Q: What chemical problem does this site pose?

A: The target, an addiction module antitoxin from Cyanophyceae, offers hydrophobic helix and strand residues interspersed with lysine, arginine, glutamine and glutamate. A nanobody must cover the greasy parts while accommodating their polar neighbours. All structures and binding outcomes here come from computation, not experiment.

Q: These are the sequences, each numbered sequentially along its chain.

Target: MVEIRFTEPFRKRIKKLAKRYRSIQKDIAPIIKQLQEGILIGEQITDIKATVFKVRAKNSDIPSGKSGGYRLIYQVISPTLILLLVIYAKSDQITISSTEIKRLIQETFNQ

Starting nanobody: QVQLVESGGGLVQPGRSLRLSCAASGYDVSLYTTAWYRQAPGKQRELVASISSTGRTNYADSVKGRFTISRDNGKNTVYLQMNSLKPEDTAVYYCNVDLFDYWGQGTQVTVSS

Structure prediction before any mutation:
Amino acid sequence: MVEIRFTEPFRKRIKKLAKRYRSIQKDIAPIIKQLQEGILIGEQITDIKATVFKVRAKNSDIPSGKSGGYRLIYQVISPTLILLLVIYAKSDQITISSTEIKRLIQETFNQ
Amino acid sequence: QVQLVESGGGLVQPGRSLRLSCAASGYDVSLYTTAWYRQAPGKQRELVASISSTGRTNYADSVKGRFTISRDNGKNTVYLQMNSLKPEDTAVYYCNVDLFDYWGQGTQVTVSS
Repeated sequence: MVEIRFTEPFRKRIKKLAKRYRSIQKDIAPIIKQLQEGILIGEQITDIKATVFKVRAKNSDIPSGKSGGYRLIYQVISPTLILLLVIYAKSDQITISSTEIKRLIQETFNQ
Repeated sequence: QVQLVESGGGLVQPGRSLRLSCAASGYDVSLYTTAWYRQAPGKQRELVASISSTGRTNYADSVKGRFTISRDNGKNTVYLQMNSLKPEDTAVYYCNVDLFDYWGQGTQVTVSS
């Protein structure tokens, strides 16, 4: 079983999203469960030295047929530890830069 | 719809025990950190204990050795066993899903002779 930790940047973002999107817990739960089982879902971001993935989650609070949803960025620290670095809604933010991801990784390492 | 329902509070004498329950619905308690907070009259809400998805626990210094947080995944419920209660433990106790800032309505614990 893999420990899932939520970094402070991730916590701040998801709390704001949860105020707008009341179903966010249900929408991300399958992702959290698969990660706890050690299933590394999504696509690896290969231009970063750390082992980092981006995964899409649907947003049940937006109308069917609209493009969008959430993006989650997570880092595999070890076979037993995964850090959730950031979440954003596609409607709020098209993407996140590798520079920002590297910054979040460095902040987590210094803690 | 996420709901958290606390129960098990009451009036007890110092030195006695209570067990609080946080029954969750609309989410799986095994996926996230659940925490107990308390708020006494005129004071800020403070963290009492937390339990992570893997079962790691943390406690406020004021309750270490007296309180135990636990989880029953089959009942989707988190517990706070409160032993050796003191008058300063008097407060409304709330359970919370840390990540999403979901809160119950609270249960009153009063420790008085």

The first trial is Y27→V in the nanobody's CDR1, where tyrosine lies against target Q25. What is expected relative to the starting design, our first reference?

A: Binding is likely improved, and this becomes the reference. Valine still meets Q25, and binder L31 gains contact with target I32. A smaller side chain may let the loop settle closer.

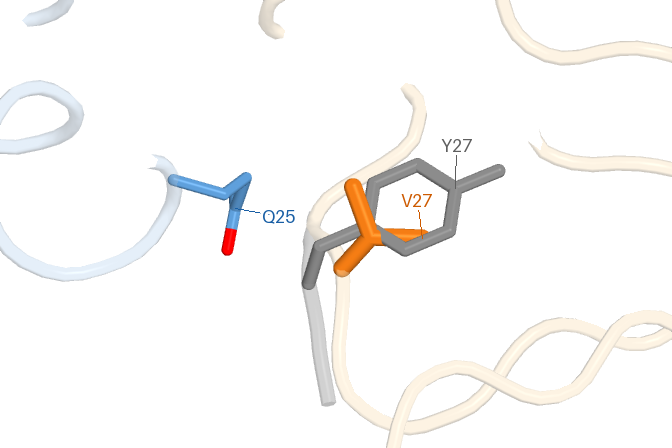
Y27→V beside target Q25, with the old side chain gray, the new one orange and target residues blue. Dashes in these pictures mark polar contacts in a single prediction; a bond that most other predictions lack is treated as absent in the text.

Q: Binder S30, in CDR1, only grazes target Q36. Is the S30→K variant tighter or looser?

A: Looser, by prediction, so serine stays. Lysine also just brushes Q36. The contacts do not explain the loss, though extra positive charge may suit this lysine-rich surface poorly.

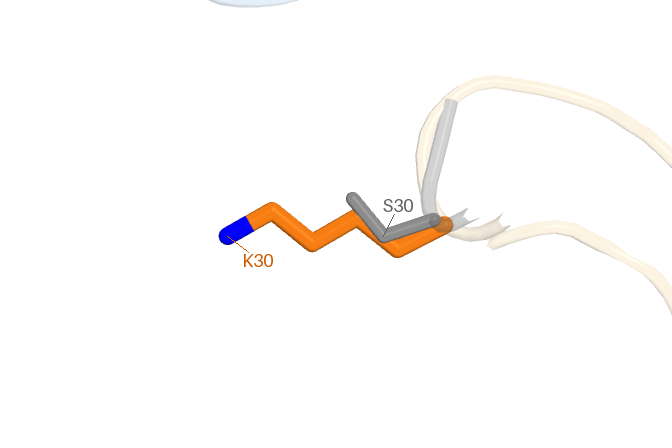
S30→K, with no target residue near enough to be drawn.

Q: In CDR3, D101 forms a salt bridge with target K15. Does D101→V diminish binding?

A: Yes, the predicted loss is large, and aspartate is kept. Valine touches K15 but cannot pair with its charge, and binder Y102 loses target Q25. A branched, nonpolar group probably suits this polar spot badly.

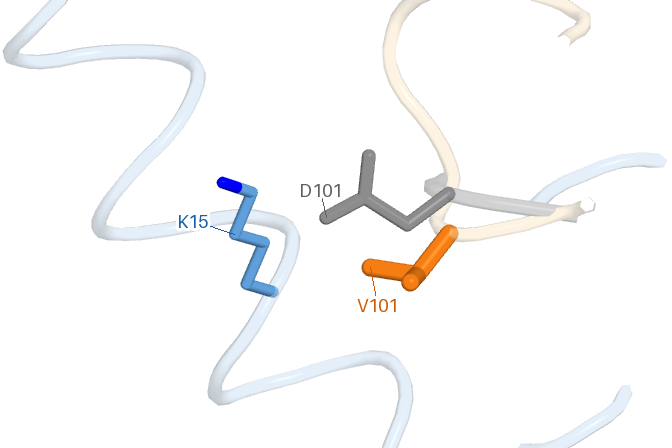
D101→V beside target K15.

Q: Next is V27→T + L99→Y. Binder V27 touches target Q25, while L99 in CDR3 rests on target F6, F10, R11 and I14. Is this a stronger binder?

A: No, it is predicted to be far weaker, and both mutations are dropped. Threonine hydrogen-bonds to Q25, but tyrosine retains only F6 and R11. Binder Y32 gains a hydrogen bond to the Q25 backbone, while binder L31 loses its backbone bond to target Q36. Tyrosine may fit the hydrophobic patch poorly, although either mutation could be responsible.

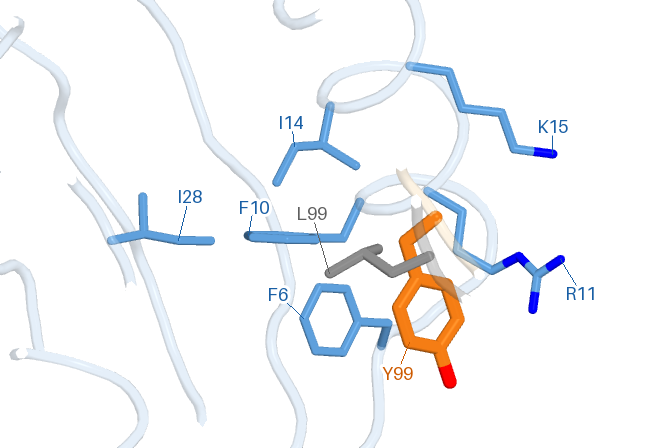
L99→Y among target F6, F10, R11, I14, K15 and I28.

Q: R56, in CDR2, makes a salt bridge with target E3 and sits near the like-charged target R5. How would you describe the impact of R56→K?

A: Negative, most likely, so arginine remains. Lysine keeps both the bridge and the unfavourable neighbour, while binder Y32 loses its hydrogen bond to target Q25. Matching the charge appears insufficient, but the local contacts do not reveal why.

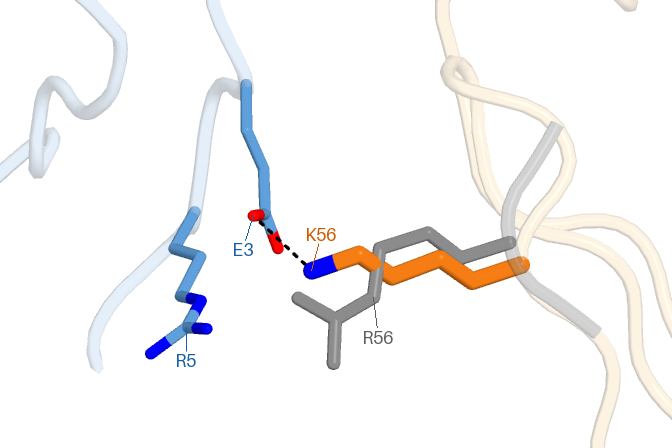
R56→K near target E3 and R5.

Q: D98, in CDR3, pairs with the charge of target R11. What does D98→H do to the bound state?

A: Its modelled stability is about the same, and the reference stands. Histidine lies against R11 with a backbone hydrogen bond, while binder D101 takes up a salt bridge to R11, which may compensate. Binder V2 gains target Q25, but V27 and Y32 lose interactions with it, and F100 loses target I24.

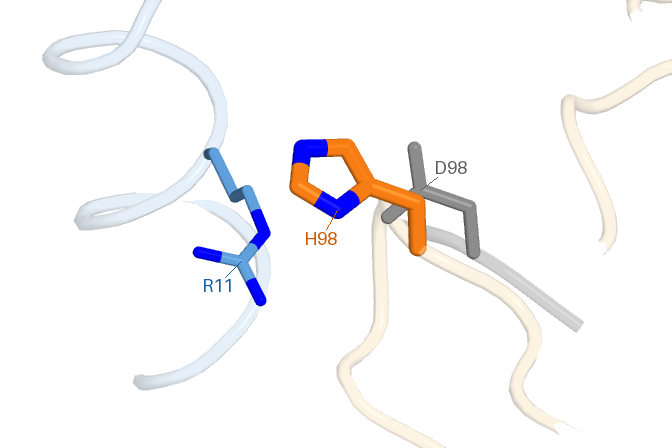
D98→H beside target R11.

Q: L31, in CDR1, covers target A29, I32 and K33 and makes a backbone hydrogen bond to Q36. What is expected of L31→Y?

A: Binding is likely impaired relative to the reference, which keeps leucine. Tyrosine covers the same three residues, but the bond to Q36 disappears. Its longer, hydroxyl-tipped ring may displace the backbone with nothing gained in return.

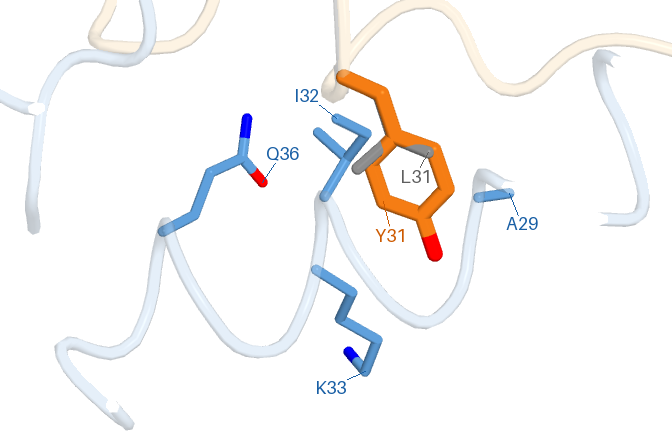
L31→Y against target A29, I32, K33 and Q36.

Q: Binder L99 contacts target F6, F10, R11 and I14. Does L99→P bind more tightly or more loosely?

A: More tightly in the prediction, making it the new reference. Proline keeps F6, F10 and I14, and binder D101 now lies against target K15, although binder L31 loses target I32 and F100 loses target I24. The compact ring may fit the hydrophobic patch while holding CDR3 in a useful shape.

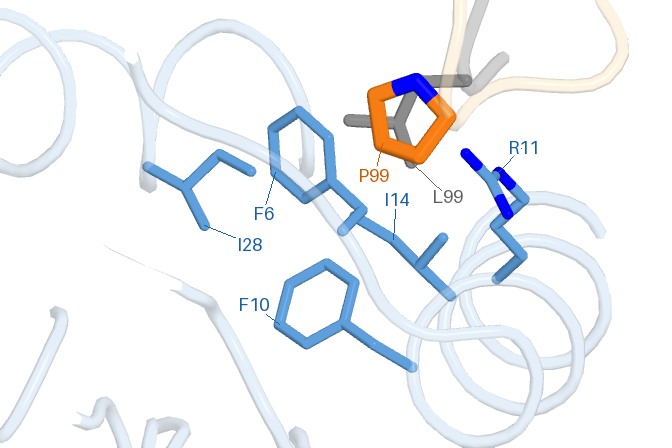
L99→P among target F6, F10, R11, I14 and I28.

Q: Y32, in CDR1, now rests on target F6 and I32. Is binding diminished by Y32→S?

A: Yes, sharply, according to the model, so tyrosine stays. Serine makes no lasting contact, and binder L31 loses its backbone bond to target Q36. New contacts from binder V2, D98 and F100 do not compensate. Removing the ring probably leaves hydrophobic surface uncovered.

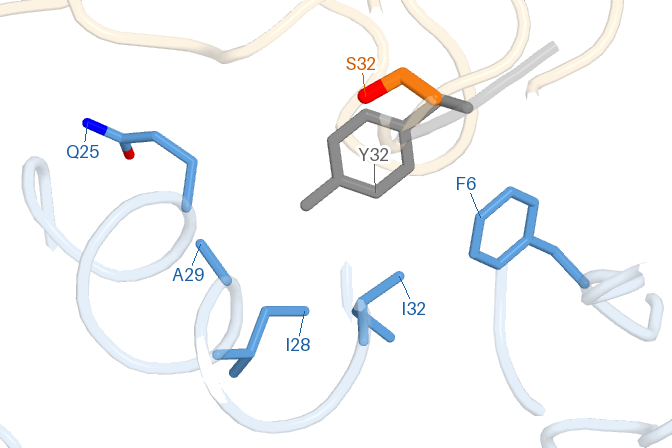
Y32→S near target F6, Q25, I28, A29 and I32.

Q: S52, in CDR2, hardly reaches target E3. Does S52→T make a stronger binder?

A: No, the two are predicted to be roughly equivalent, and serine is retained. Threonine is just as marginal at E3, though binder V2 picks up target Q25. The added methyl seems to have little to press against.

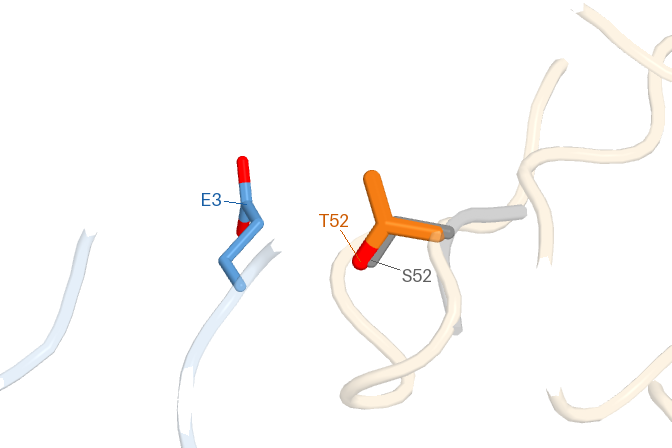
S52→T near target E3.

Q: Now L31→I + S53→G. Binder L31 touches target A29 and K33, with its backbone bond to Q36, and S53 in CDR2 also hydrogen-bonds to Q36. What is the impact?

A: Positive, most likely, and both mutations enter the reference. Isoleucine keeps leucine's contacts and adds target I32, while glycine scarcely meets Q36. Binder Y32 gains hydrogen bonds to the target backbone at Q25 and A29, and V2 gains Q25. Binder T54 loses target E3, R56 loses its salt bridge, and F100 loses target I28. CDR1 may sit better on the helix, but neither mutation can be credited alone.

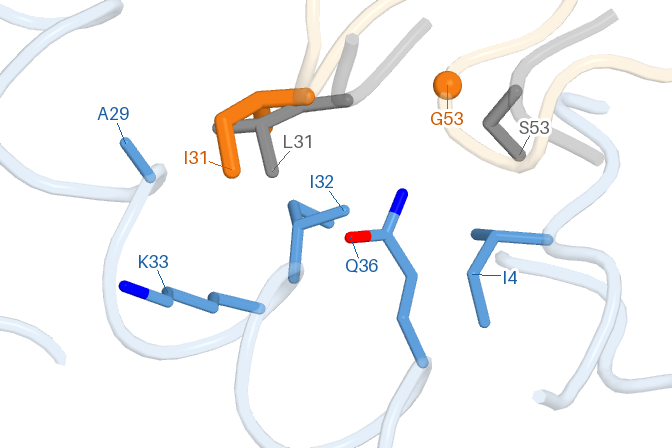
L31→I + S53→G near target I4, A29, I32, K33 and Q36.

Q: Binder S30 skims target Q36, and F100 in CDR3 lies on target I14, I24 and Q25. How does S30→A + F100→K affect the bound state?

A: It is predicted to be greatly destabilised, and neither mutation is kept. The model cannot place this variant reliably, so its contacts are unknown. Putting a charge where a ring covered two isoleucines is a plausible cause, but alanine's share is not separated.

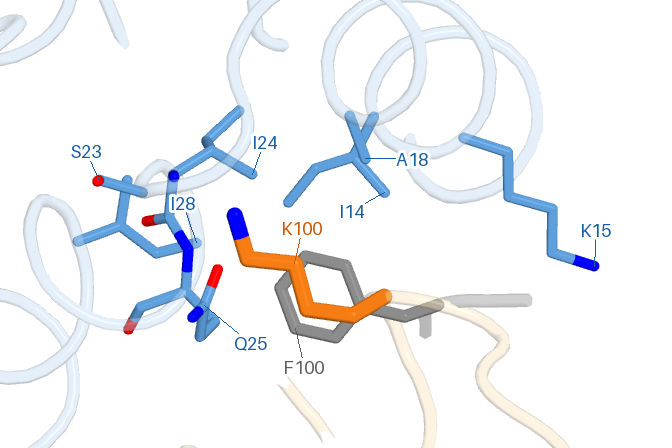
F100→K, with the variant overlaid on the earlier design's pose, near target I14, K15, A18, S23, I24, Q25 and I28.

Q: Binder P99 currently touches target F6, F10, R11 and I14. What is expected from the reversal P99→L?

A: Binding is likely impaired, so proline remains. Leucine misses F10, and binder V2, D98 and D101 lose packing against target Q25, R11 and K15, respectively. Proline is thus favoured in two backgrounds, perhaps because it also positions its neighbours.

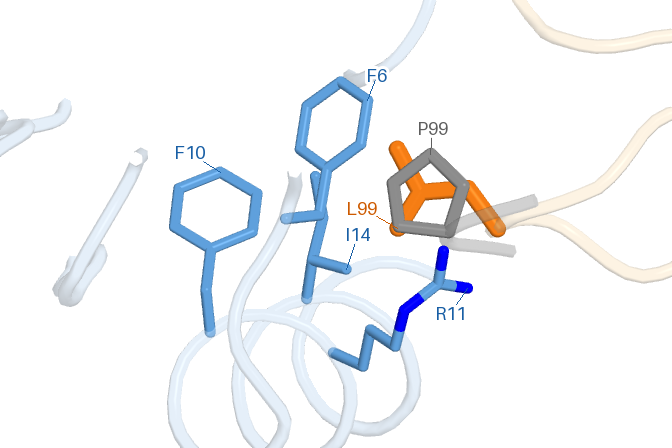
P99→L among target F6, F10, R11 and I14.

Q: Consider G53→T + F100→Y. Binder G53 is at the fringe of target Q36, and F100 covers target I14, I24 and Q25. Tighter or looser?

A: Much looser, by prediction, and both are discarded. Threonine hydrogen-bonds to the backbone of target I4, while tyrosine loses I24. Binder I31 trades its bond to Q36 for simple packing, and Y32 loses its packing on Q25 and its bond to target A29. Threonine could be shifting CDR1, or the tyrosine hydroxyl could be unwelcome among isoleucines; this trial cannot distinguish them.

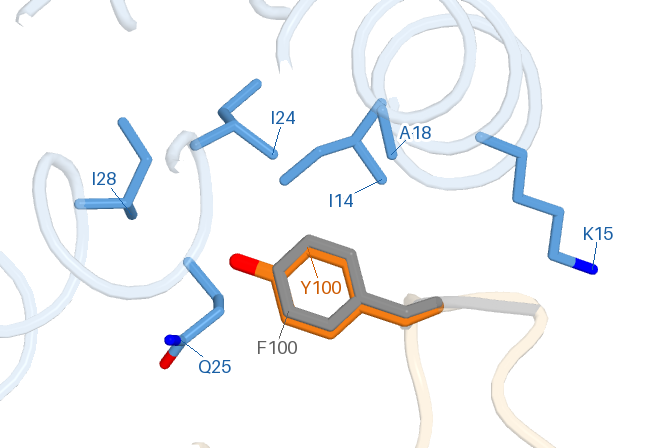
F100→Y among target I14, K15, A18, I24, Q25 and I28.

Q: Binder D101 now lies against target K15 without a salt bridge. Does D101→N diminish binding?

A: No, predicted binding is about level, and aspartate stays. Asparagine keeps K15, while binder S30 gains a backbone bond to target Q36 and Y102 loses its hydrogen bond to target Q25. Considering the valine result, polarity or shape may matter more here than charge, though the backgrounds differ.

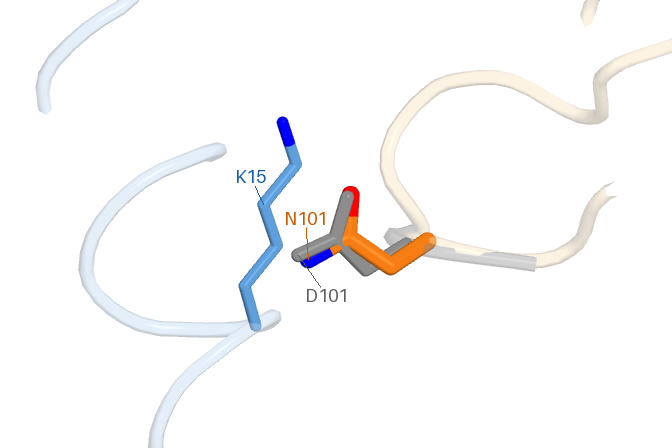
D101→N beside target K15.

Q: G26, in CDR1, makes a backbone hydrogen bond to target Q25. Is the G26→R variant stronger?

A: No, it is computed to be about equivalent, so glycine is kept. The bond persists and arginine adds no contact. An interaction made through the backbone can plausibly survive a very different side chain.

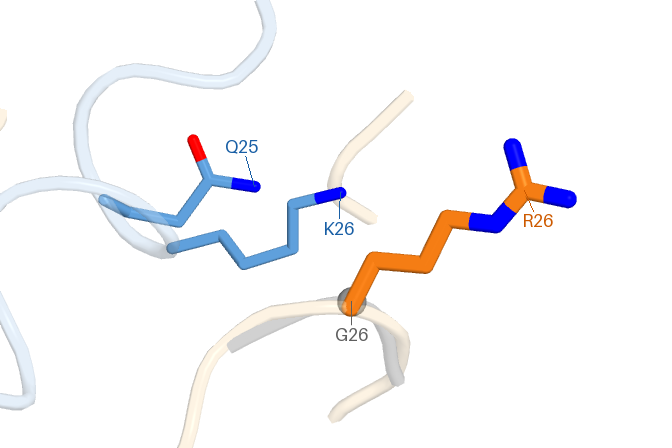
G26→R near target Q25 and K26.

Q: Binder I31 covers target A29, I32 and K33, with a backbone bond to Q36. How would you describe the impact of I31→F?

A: Negligible, most likely, and isoleucine remains. Phenylalanine covers the same residues and, like tyrosine earlier, loses the Q36 bond. This time binder S30 supplies one instead, which may explain the milder result, even though binder Y32 loses its bond to target A29 and T54 leaves Q36.

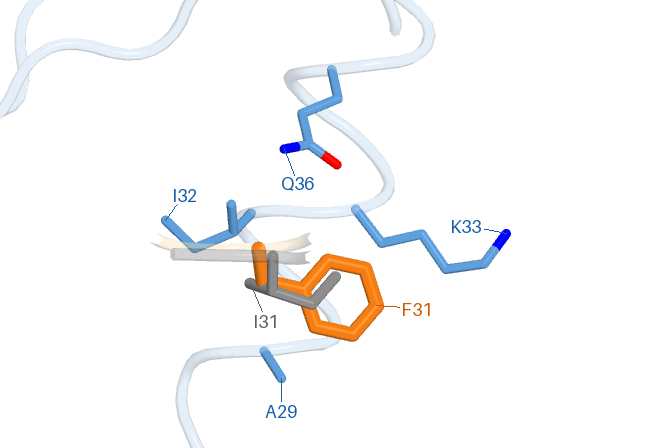
I31→F against target A29, I32, K33 and Q36.

Q: Y102, in CDR3, both lies against target Q25 and hydrogen-bonds to it. What does Y102→T do to the bound state?

A: The model has it destabilised, so tyrosine stays. Threonine holds no steady contact with the target. It has a hydroxyl too, but probably lacks the reach.

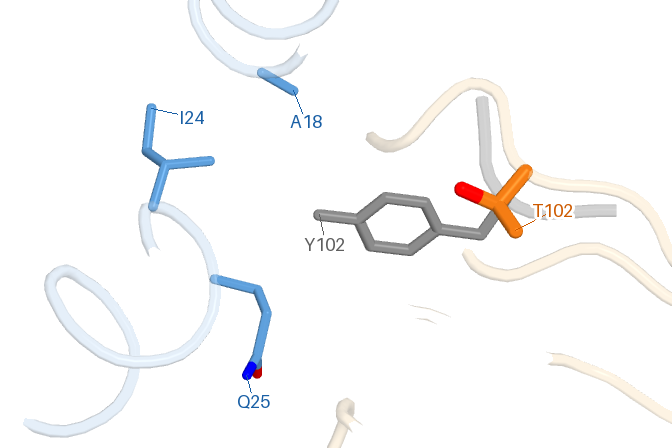
Y102→T near target A18, I24 and Q25.

Q: Which design is best overall?

A: The one carrying Y27→V + L31→I + S53→G + L99→P. It is predicted to bind far better than the starting nanobody, with a confidently modelled interface.

Final nanobody: QVQLVESGGGLVQPGRSLRLSCAASGVDVSIYTTAWYRQAPGKQRELVASISGTGRTNYADSVKGRFTISRDNGKNTVYLQMNSLKPEDTAVYYCNVDPFDYWGQGTQVTVSS

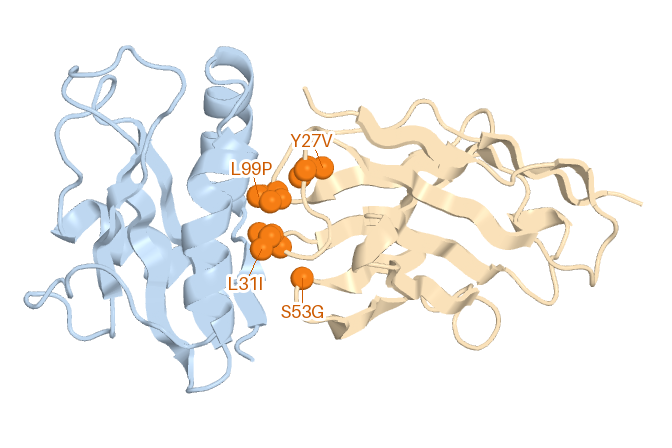
The whole final complex, with the target pale blue, the binder pale orange and the side chains that differ from the start shown as orange spheres.

Q: What does this target want from a binder?

A: The predictions favour close-fitting hydrophobic side chains on two patches. In CDR3, proline at 99 covers target F6, F10 and I14, and phenylalanine at 100 covers target I14 and I24. In CDR1, a hydrophobic residue at 31 covers target A29 and I32; the best design uses isoleucine, paired with glycine at 53. Beside it, tyrosine at 32 supplies a ring and hydrogen bonds to the target backbone.

Target Q25 is a hub, met by binder V2, G26, V27, Y32, F100 and Y102. Around it, the models prefer valine to tyrosine at 27 and tyrosine to threonine at 102. At the rim, they favour arginine over lysine at 56 and accept aspartate or asparagine at 101, while tolerating the substitutions tried at 26, 52 and 98.

The predictions argue against serine at 32, valine at 101, lysine at 30 and tyrosine at 31. Tyrosine at 99 and lysine or tyrosine at 100 are also suspect, though each appears only alongside another mutation.